The target was a DUF4468 domain-containing protein from Spirosoma, or possibly one domain of it: MKQALIVLGLAGLMQAALAKNELTDSVSYRSANALVTDMARLIRQHAYLNAITMVHRYDAWADTTQGCKLYIGEQIDLLGDPGEVEWYYIDFKQPIKANELKVVMGKNDNFILEASKSITKKIKRRVKNNQQLNQERNARLSILFLTDRKKRTVDFGQLQKQLSDIISQLIEN

The starting design was a 68-residue minibinder: MKTVEDYLKEARELLKDDDYPLHVKEKGDRVVVDYKADGKIYVALFEKKDDKYELKEEVIFDFENLNR

Predicted structure:
Amino acid sequence: MKQALIVLGLAGLMQAALAKNELTDSVSYRSANALVTDMARLIRQHAYLNAITMVHRYDAWADTTQGCKLYIGEQIDLLGDPGEVEWYYIDFKQPIKANELKVVMGKNDNFILEASKSITKKIKRRVKNNQQLNQERNARLSILFLTDRKKRTVDFGQLQKQLSDIISQLIEN
Amino acid sequence: MKTVEDYLKEARELLKDDDYPLHVKEKGDRVVVDYKADGKIYVALFEKKDDKYELKEEVIFDFENLNR
Repeated sequence: MKQALIVLGLAGLMQAALAKNELTDSVSYRSANALVTDMARLIRQHAYLNAITMVHRYDAWADTTQGCKLYIGEQIDLLGDPGEVEWYYIDFKQPIKANELKVVMGKNDNFILEASKSITKKIKRRVKNNQQLNQERNARLSILFLTDRKKRTVDFGQLQKQLSDIISQLIEN
Repeated sequence: MKTVEDYLKEARELLKDDDYPLHVKEKGDRVVVDYKADGKIYVALFEKKDDKYELKEEVIFDFENLNR
């Protein structure tokens, strides 16, 4: 029983160690891996749409073991029925161009994190003959920070500034 | 009289080169639709009354320079 608690602590340590395996550059060494890890955390914690009977939920994590990838899962509930999770990733092994990932502002501090087709892959799992096959194709992805509710648990204005700052450090130039 | 089908036809015309998918779900007497057009994201609820679907609620998220 005490072993399960120790394993959870070791998993946390391995997560921290993986975050330190970033791209090799002296001034920006914490930049790509740490930036993408922070972006994943902000998406996981705060991305959603909640309007009428439609809910978009997001999961996200960084894979920093061989380069740097941001994985995003999107699940859309329609009239109370959960959809299948759609999986995407963005590869940050190379710096991105300014228009490939951006914050798009809306009214009332609502915003979208929009990822272009040129950097984003959609993953589709298939089962054929009891074998799982994965397919990837280019896709646009809009990660939503939208609500029609007046009260929020987090300041979207501040959140979009944090994401914009992260993105600006991932852009080439 | 505009139906859900009419709304979907209009939405498809606005979504010529759209990267945000059109989501539609019908359940009982209700249909929910979301789509992106003209720098906006629409979420609409229709309810059936007398064998016709009527728009009952719509939320519009308005953005500048969406899809740029």

The site lay across several target strands and their neighbouring loops. Its nonpolar side chains included Ala51, Ile52, Met54, Leu78, Leu79, Val104, Ile112 and Leu146, and its polar and charged ones included His56, Asp81, Glu114, Arg140 and Ser142. The binder met this surface with four strands and adjoining loops. Each round mutated the best design so far, called the template. All structures and binding effects described here were predicted by computation, and none was measured.

With the starting template as the baseline, R68Y in the first round was predicted to leave affinity about the same. The binder's terminal Arg68 had no lasting contact, whereas tyrosine hydrogen-bonded to the target's Glu114 and Ser142. Binder Tyr20 lost its contact with Ser142, however, and others lapsed along the fourth strand, so gains and losses may have cancelled. The mutation was not kept.

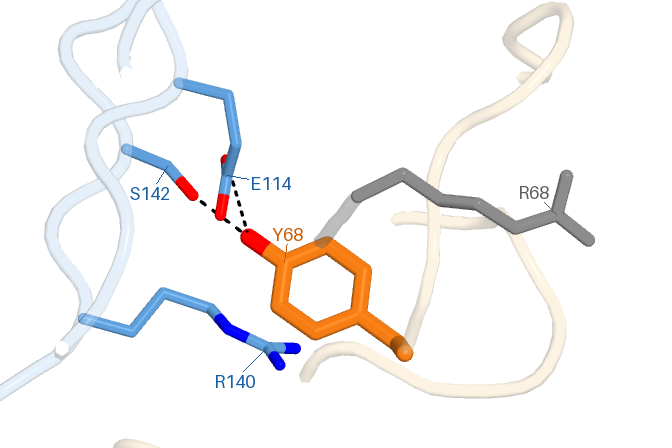
R68Y near target Glu114, Arg140 and Ser142, with the old binder overlaid on the new pose, the old side chain in gray, the new in orange and target residues in blue. The close-ups each come from a single predicted structure, whose polar contacts are dashed; the text follows the consensus of the predictions, so the two can differ.

Round two made Y20R, which, if tested, should come out ahead of the template. In this binder loop, tyrosine had simply rested against the target's Ser142. Arginine hydrogen-bonded to that serine and took over the salt bridge to target Glu114 from binder Lys36. It also lay against the target's like-charged Arg140, a repulsion perhaps eased by a new salt bridge between Arg140 and binder Asp18. A long, charged hydrogen-bond donor apparently suited this polar patch, and the variant became the template.

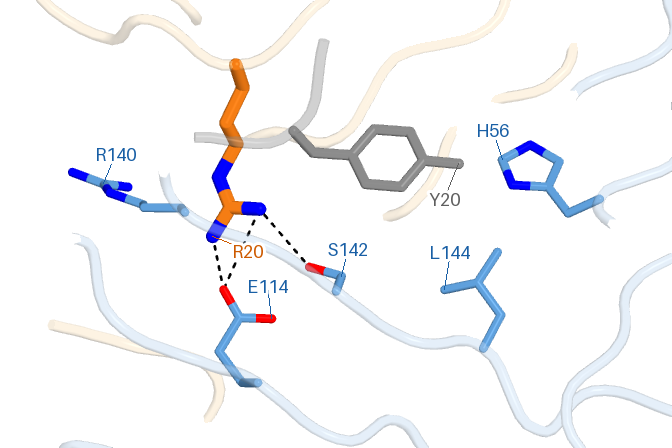
Y20R with target His56, Glu114, Arg140, Ser142 and Leu144.

Once R30Y and E64A were made in round three, the modelled interaction was undermined. On the binder's second strand, Tyr30 leaned on target Leu79 as arginine had. On the fourth, Glu64 had formed a backbone-to-backbone hydrogen bond with target Met105, which Ala64 only grazed. Alanine has the same backbone groups, so the loss suggested a shift of the strand, though neither mutation was tried alone. Both were discarded.

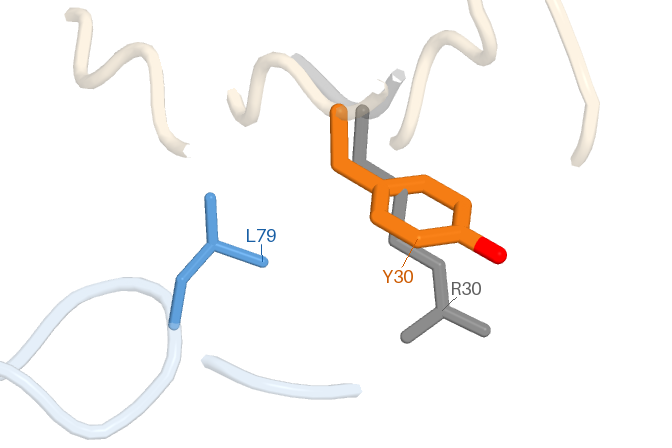
R30Y beside target Leu79.

Measured against the template only in prediction, V32A with E57K raised affinity in round four. Binder Val32, on the second strand, had touched target Leu78 and Leu79, while alanine touched Met54 and Leu79. Lys57, on the fourth strand, lay against target Ile52 as glutamate had. Elsewhere, binder Lys36 gained a salt bridge to target Glu74, and binder Phe63 reached Asn110. The sheet may have settled differently, but the credit could not be divided. Both mutations were carried forward.

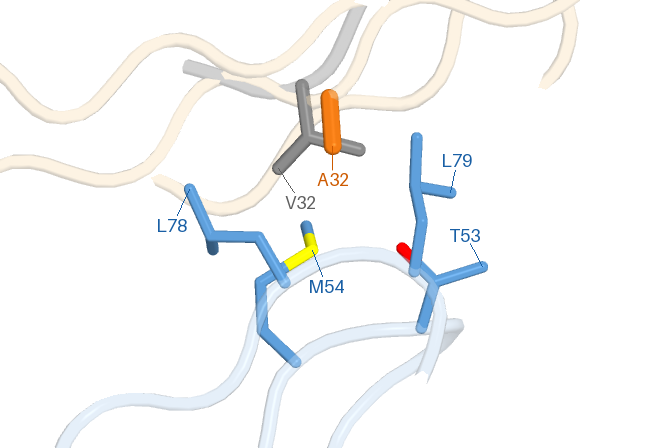
V32A among target Thr53, Met54, Leu78 and Leu79.

Round five paired K57L with R68F, and if tested the pair should fall far behind the template. Leu57 kept the contact with target Ile52, and the previously unengaged end of the binder now placed Phe68 against target Asn110 and Leu146. Meanwhile, binder Ala32, Asp34 and Val43 lost contacts with Met54, His56 and Ala51, respectively. The new contact at the tail may have come at the expense of the central sheet. The template stayed.

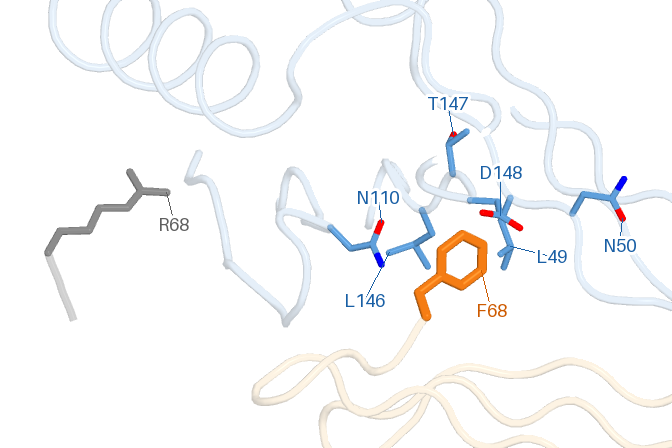
R68F near target Leu49, Asn110 and Leu146, with the old binder overlaid on the new pose.

With D34Q made in round six, the computed interaction was weakened. Asp34, on the binder's second strand, already hydrogen-bonded to target His56, and glutamine kept that bond while also reaching Met54. But binder Arg20 lost its hydrogen bond to Ser142, and binder Lys36 lost both Glu74 and Leu144. In this setting the longer, neutral side chain seemed to unsettle its neighbours, and it was not retained.

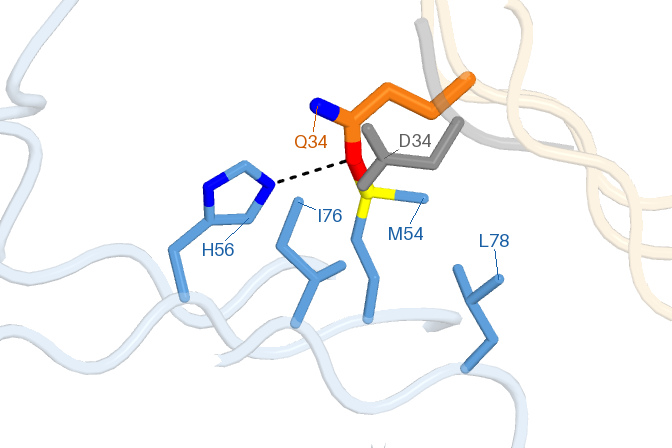
D34Q with target Met54, His56, Ile76 and Leu78.

Relative to the template, round seven's V31A, A32L, K36F and V59Q were predicted to raise affinity. On the binder's second strand, Leu32 spanned target Met54, Leu78 and Leu79, restoring the Leu78 contact that alanine lacked. Phe36 gave up lysine's salt bridge to Glu74 and lay against Ile112 and Ser142. Ala31 only brushed Leu79, and Gln59, on the fourth strand, stayed against Ile52. Fuller nonpolar coverage plausibly outweighed the lost polar contacts, which included the hydrogen bond from binder Asp34 to His56. No single mutation could be credited, and all four entered the template.

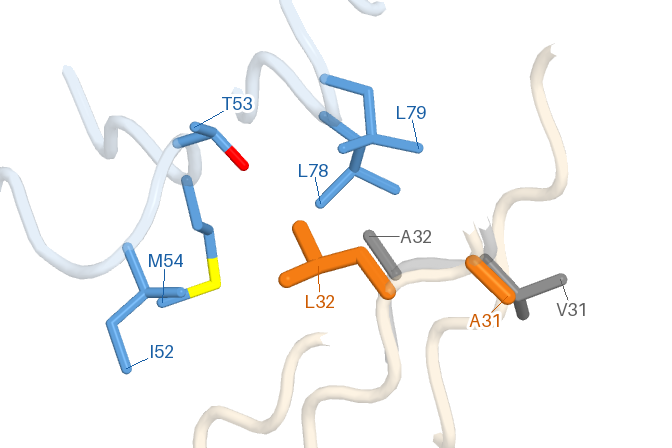
A32L and V31A near target Ile52, Met54, Leu78 and Leu79.

Round eight combined K25F and Q59Y, a variant that should trail the template by a wide margin if tested. It could not be placed reliably on the target, so its contacts were unknown. Lys25, on the binder's first strand, had lain along target Leu78 and Leu79 and formed a salt bridge with Asp81. Phenylalanine could not supply that charge, though the bulk of Tyr59 beside target Ile52 may also have mattered. Neither was kept.

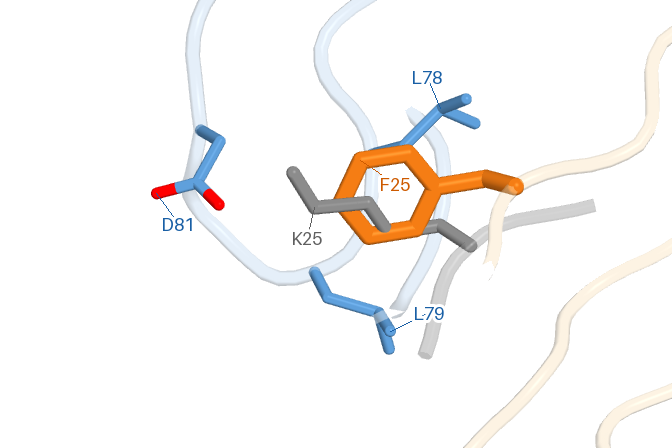
K25F with target Leu78, Leu79 and Asp81.

Once K27Q, V43P, L45F and L66E were made in round nine, the predicted interaction was severely undermined, again with no trustworthy binding arrangement. Binder Lys27 had formed a salt bridge with target Asp81 and a hydrogen bond to the backbone of Leu79. On the third strand, Val43 had covered Ala51 and Met54, and Leu45 had met Ile52, while the loop residue Leu66 had touched Val104, Ile112 and Glu114. Losing a positive charge, putting proline in a strand, enlarging a side chain and placing an acid near Glu114 were all possible causes. The set was dropped.

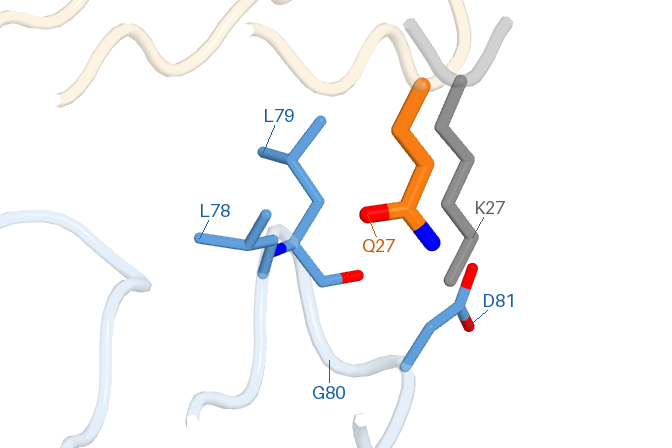
K27Q near target Leu78, Leu79, Gly80 and Asp81, with the variant overlaid on the earlier design's pose.

Taking the template as the baseline, L66I in round ten left computed affinity about level. In the binder's final loop, isoleucine kept leucine's contacts with target Val104 and Glu114 but lost Ile112. The exact shape of this side chain seemed to matter little, and leucine remained.

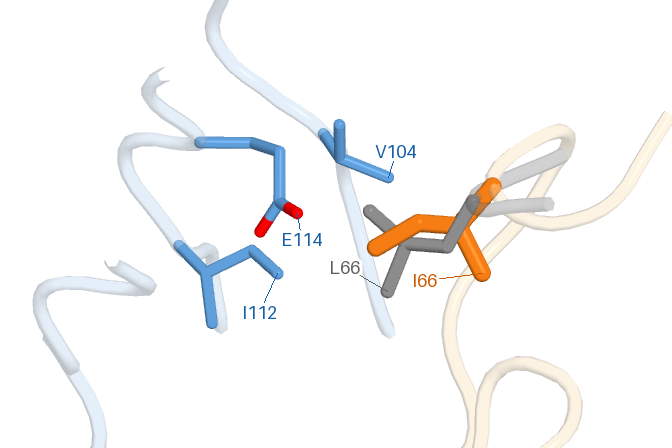
L66I with target Val104, Ile112 and Glu114.

If round eleven's F61V and D62Y were tested, they should come out far behind the template. Phe61, on the binder's fourth strand, had nestled among target Leu49, Ala51 and Leu146, whereas valine scarcely reached the last two. Tyr62, like the aspartate before it, made only glancing contact, and binder Arg20 lost its hydrogen bond to Ser142. An underfilled hydrophobic patch was the likeliest explanation, although F61V was not isolated. Both were discarded.

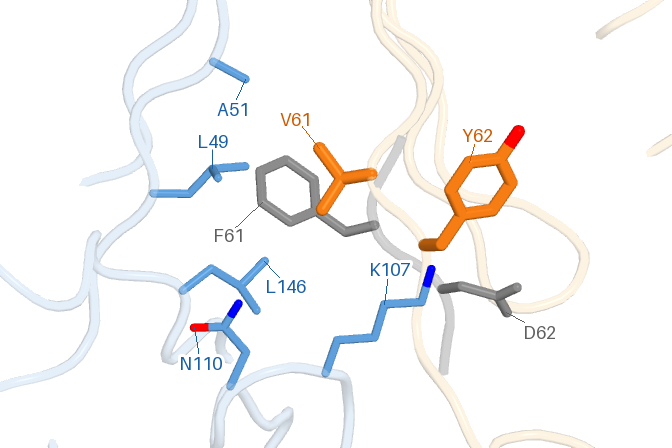
F61V and D62Y near target Leu49, Ala51, Lys107, Asn110 and Leu146.

After K25R and L66K in round twelve, the modelled interaction was preserved much as in the template. Arg25 reproduced lysine's contacts with target Leu78 and Leu79 and its salt bridge to Asp81. Lys66 found no lasting partner, suggesting that leucine's contacts there contributed little. The template was unchanged.

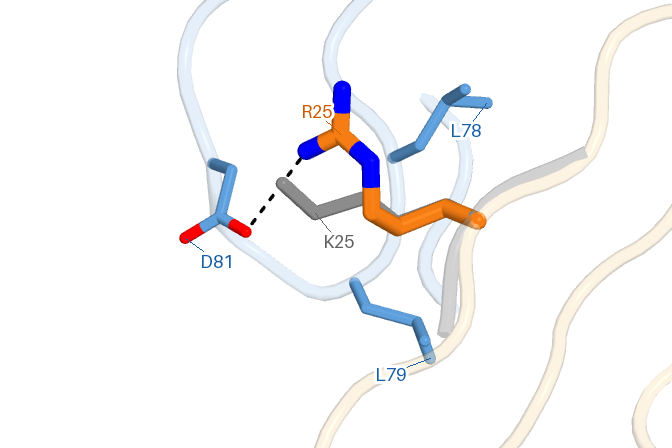
K25R with target Leu78, Leu79 and Asp81.

Compared with the template, K25I with E64W in round thirteen was expected to lower affinity sharply, and no dependable complex emerged. Isoleucine removed the charge that had paired with target Asp81, while tryptophan added bulk where the binder's backbone had bonded to Met105. Either could have been responsible, since an earlier variant altered at each position had also fared badly. Neither was retained.

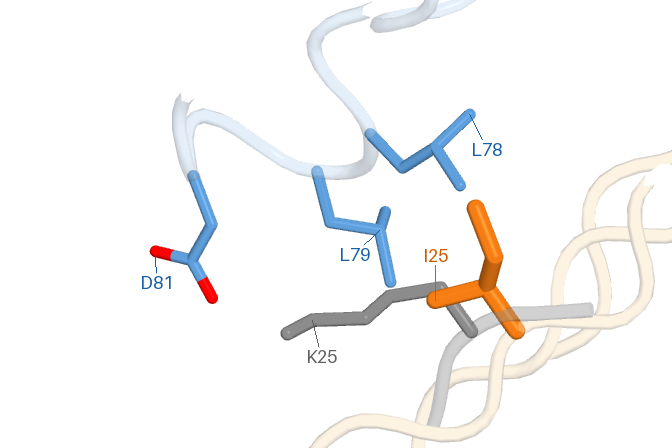
K25I near target Leu78, Leu79 and Asp81, with the variant overlaid on the earlier design's pose.

Round fourteen joined D18T to D34Q, and if tested the pair should come out ahead of the template. Thr18, in a binder loop, gave up aspartate's salt bridge to target Arg140. Gln34 kept the Met54 contact and recovered the hydrogen bond to His56, while the binder's tail gained hydrogen bonds from Asn67 to Lys102 and from the backbone of Arg68 to Arg140. Unlike in round six, glutamine now supplied a missing bond and had no Lys36 to disturb. That might explain the reversal, although D18T could also have contributed. Both were carried forward.

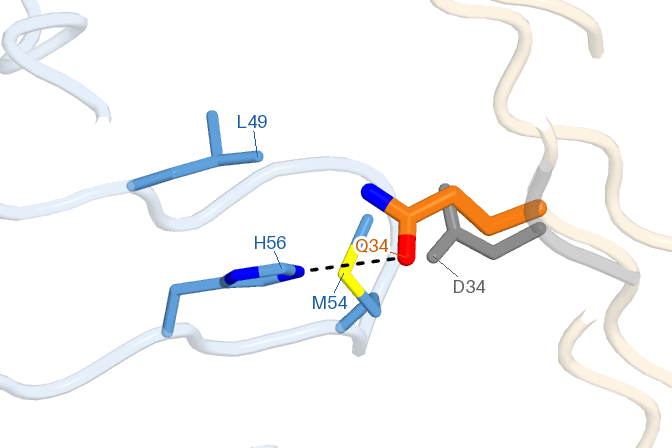
D34Q with target Leu49, Met54 and His56.

Once K27S and E58D were made in round fifteen, the predicted interaction was weakened. On the binder's first strand, serine lost lysine's salt bridge to target Asp81 and its hydrogen bond to the Leu79 backbone, and hardly reached either residue. Position 58 only skimmed target Ile52 before and after, so K27S was the more probable cause. The template stayed.

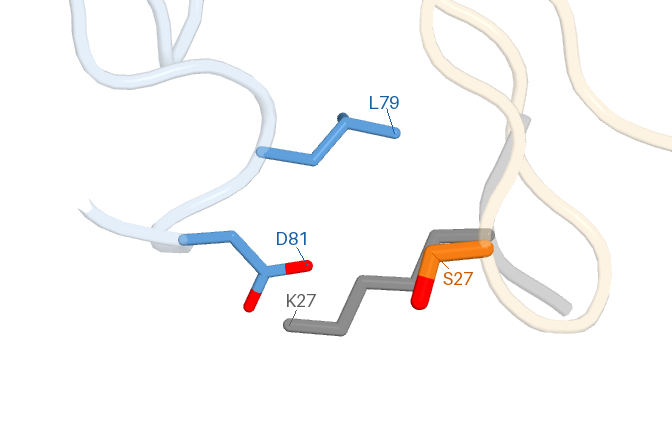
K27S beside target Leu79 and Asp81.

The best design was therefore that of round fourteen, which carried D18T, Y20R, V31A, V32L, D34Q, K36F, E57K and V59Q. It had a confidently modelled interface and was predicted to bind far better than the starting design.

Its sequence was: MKTVEDYLKEARELLKDTDRPLHVKEKGDRALVQYFADGKIYVALFEKKDDKYELKKEQIFDFENLNR

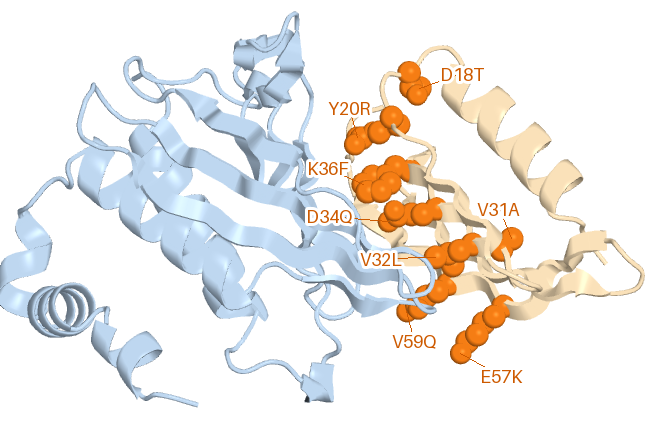
The whole final complex, with the target in pale blue, the binder in pale orange and side chains that differ from the start as orange spheres.

For this target, the predictions favored a sheet with a nonpolar centre and well-placed polar edges. In the binder, Leu32 covered the target's Met54, Leu78 and Leu79, Val43 and Leu45 met the patch around Ile52, and Phe36 ended up against Leu144. The aromatic rings of Phe61 and Phe63 lay around target Leu146, with Phe63 also reaching Ile112, though position 63 was never varied. At the edges, the predictions favored long, positive side chains at binder positions 25 and 27 for target Asp81, and arginine at 20 for Glu114 and Ser142. Glutamine at 34 offered a hydrogen bond to His56, but its value depended on the surrounding sequence.

Position 66 tolerated isoleucine or lysine. The changes the predictions disfavored, all seen in combination with others, were removing the charge at 25 or 27, shrinking Phe61, replacing Glu64 where the backbone paired with target Met105, putting proline in the third strand, and making positions 57 and 68 hydrophobic together.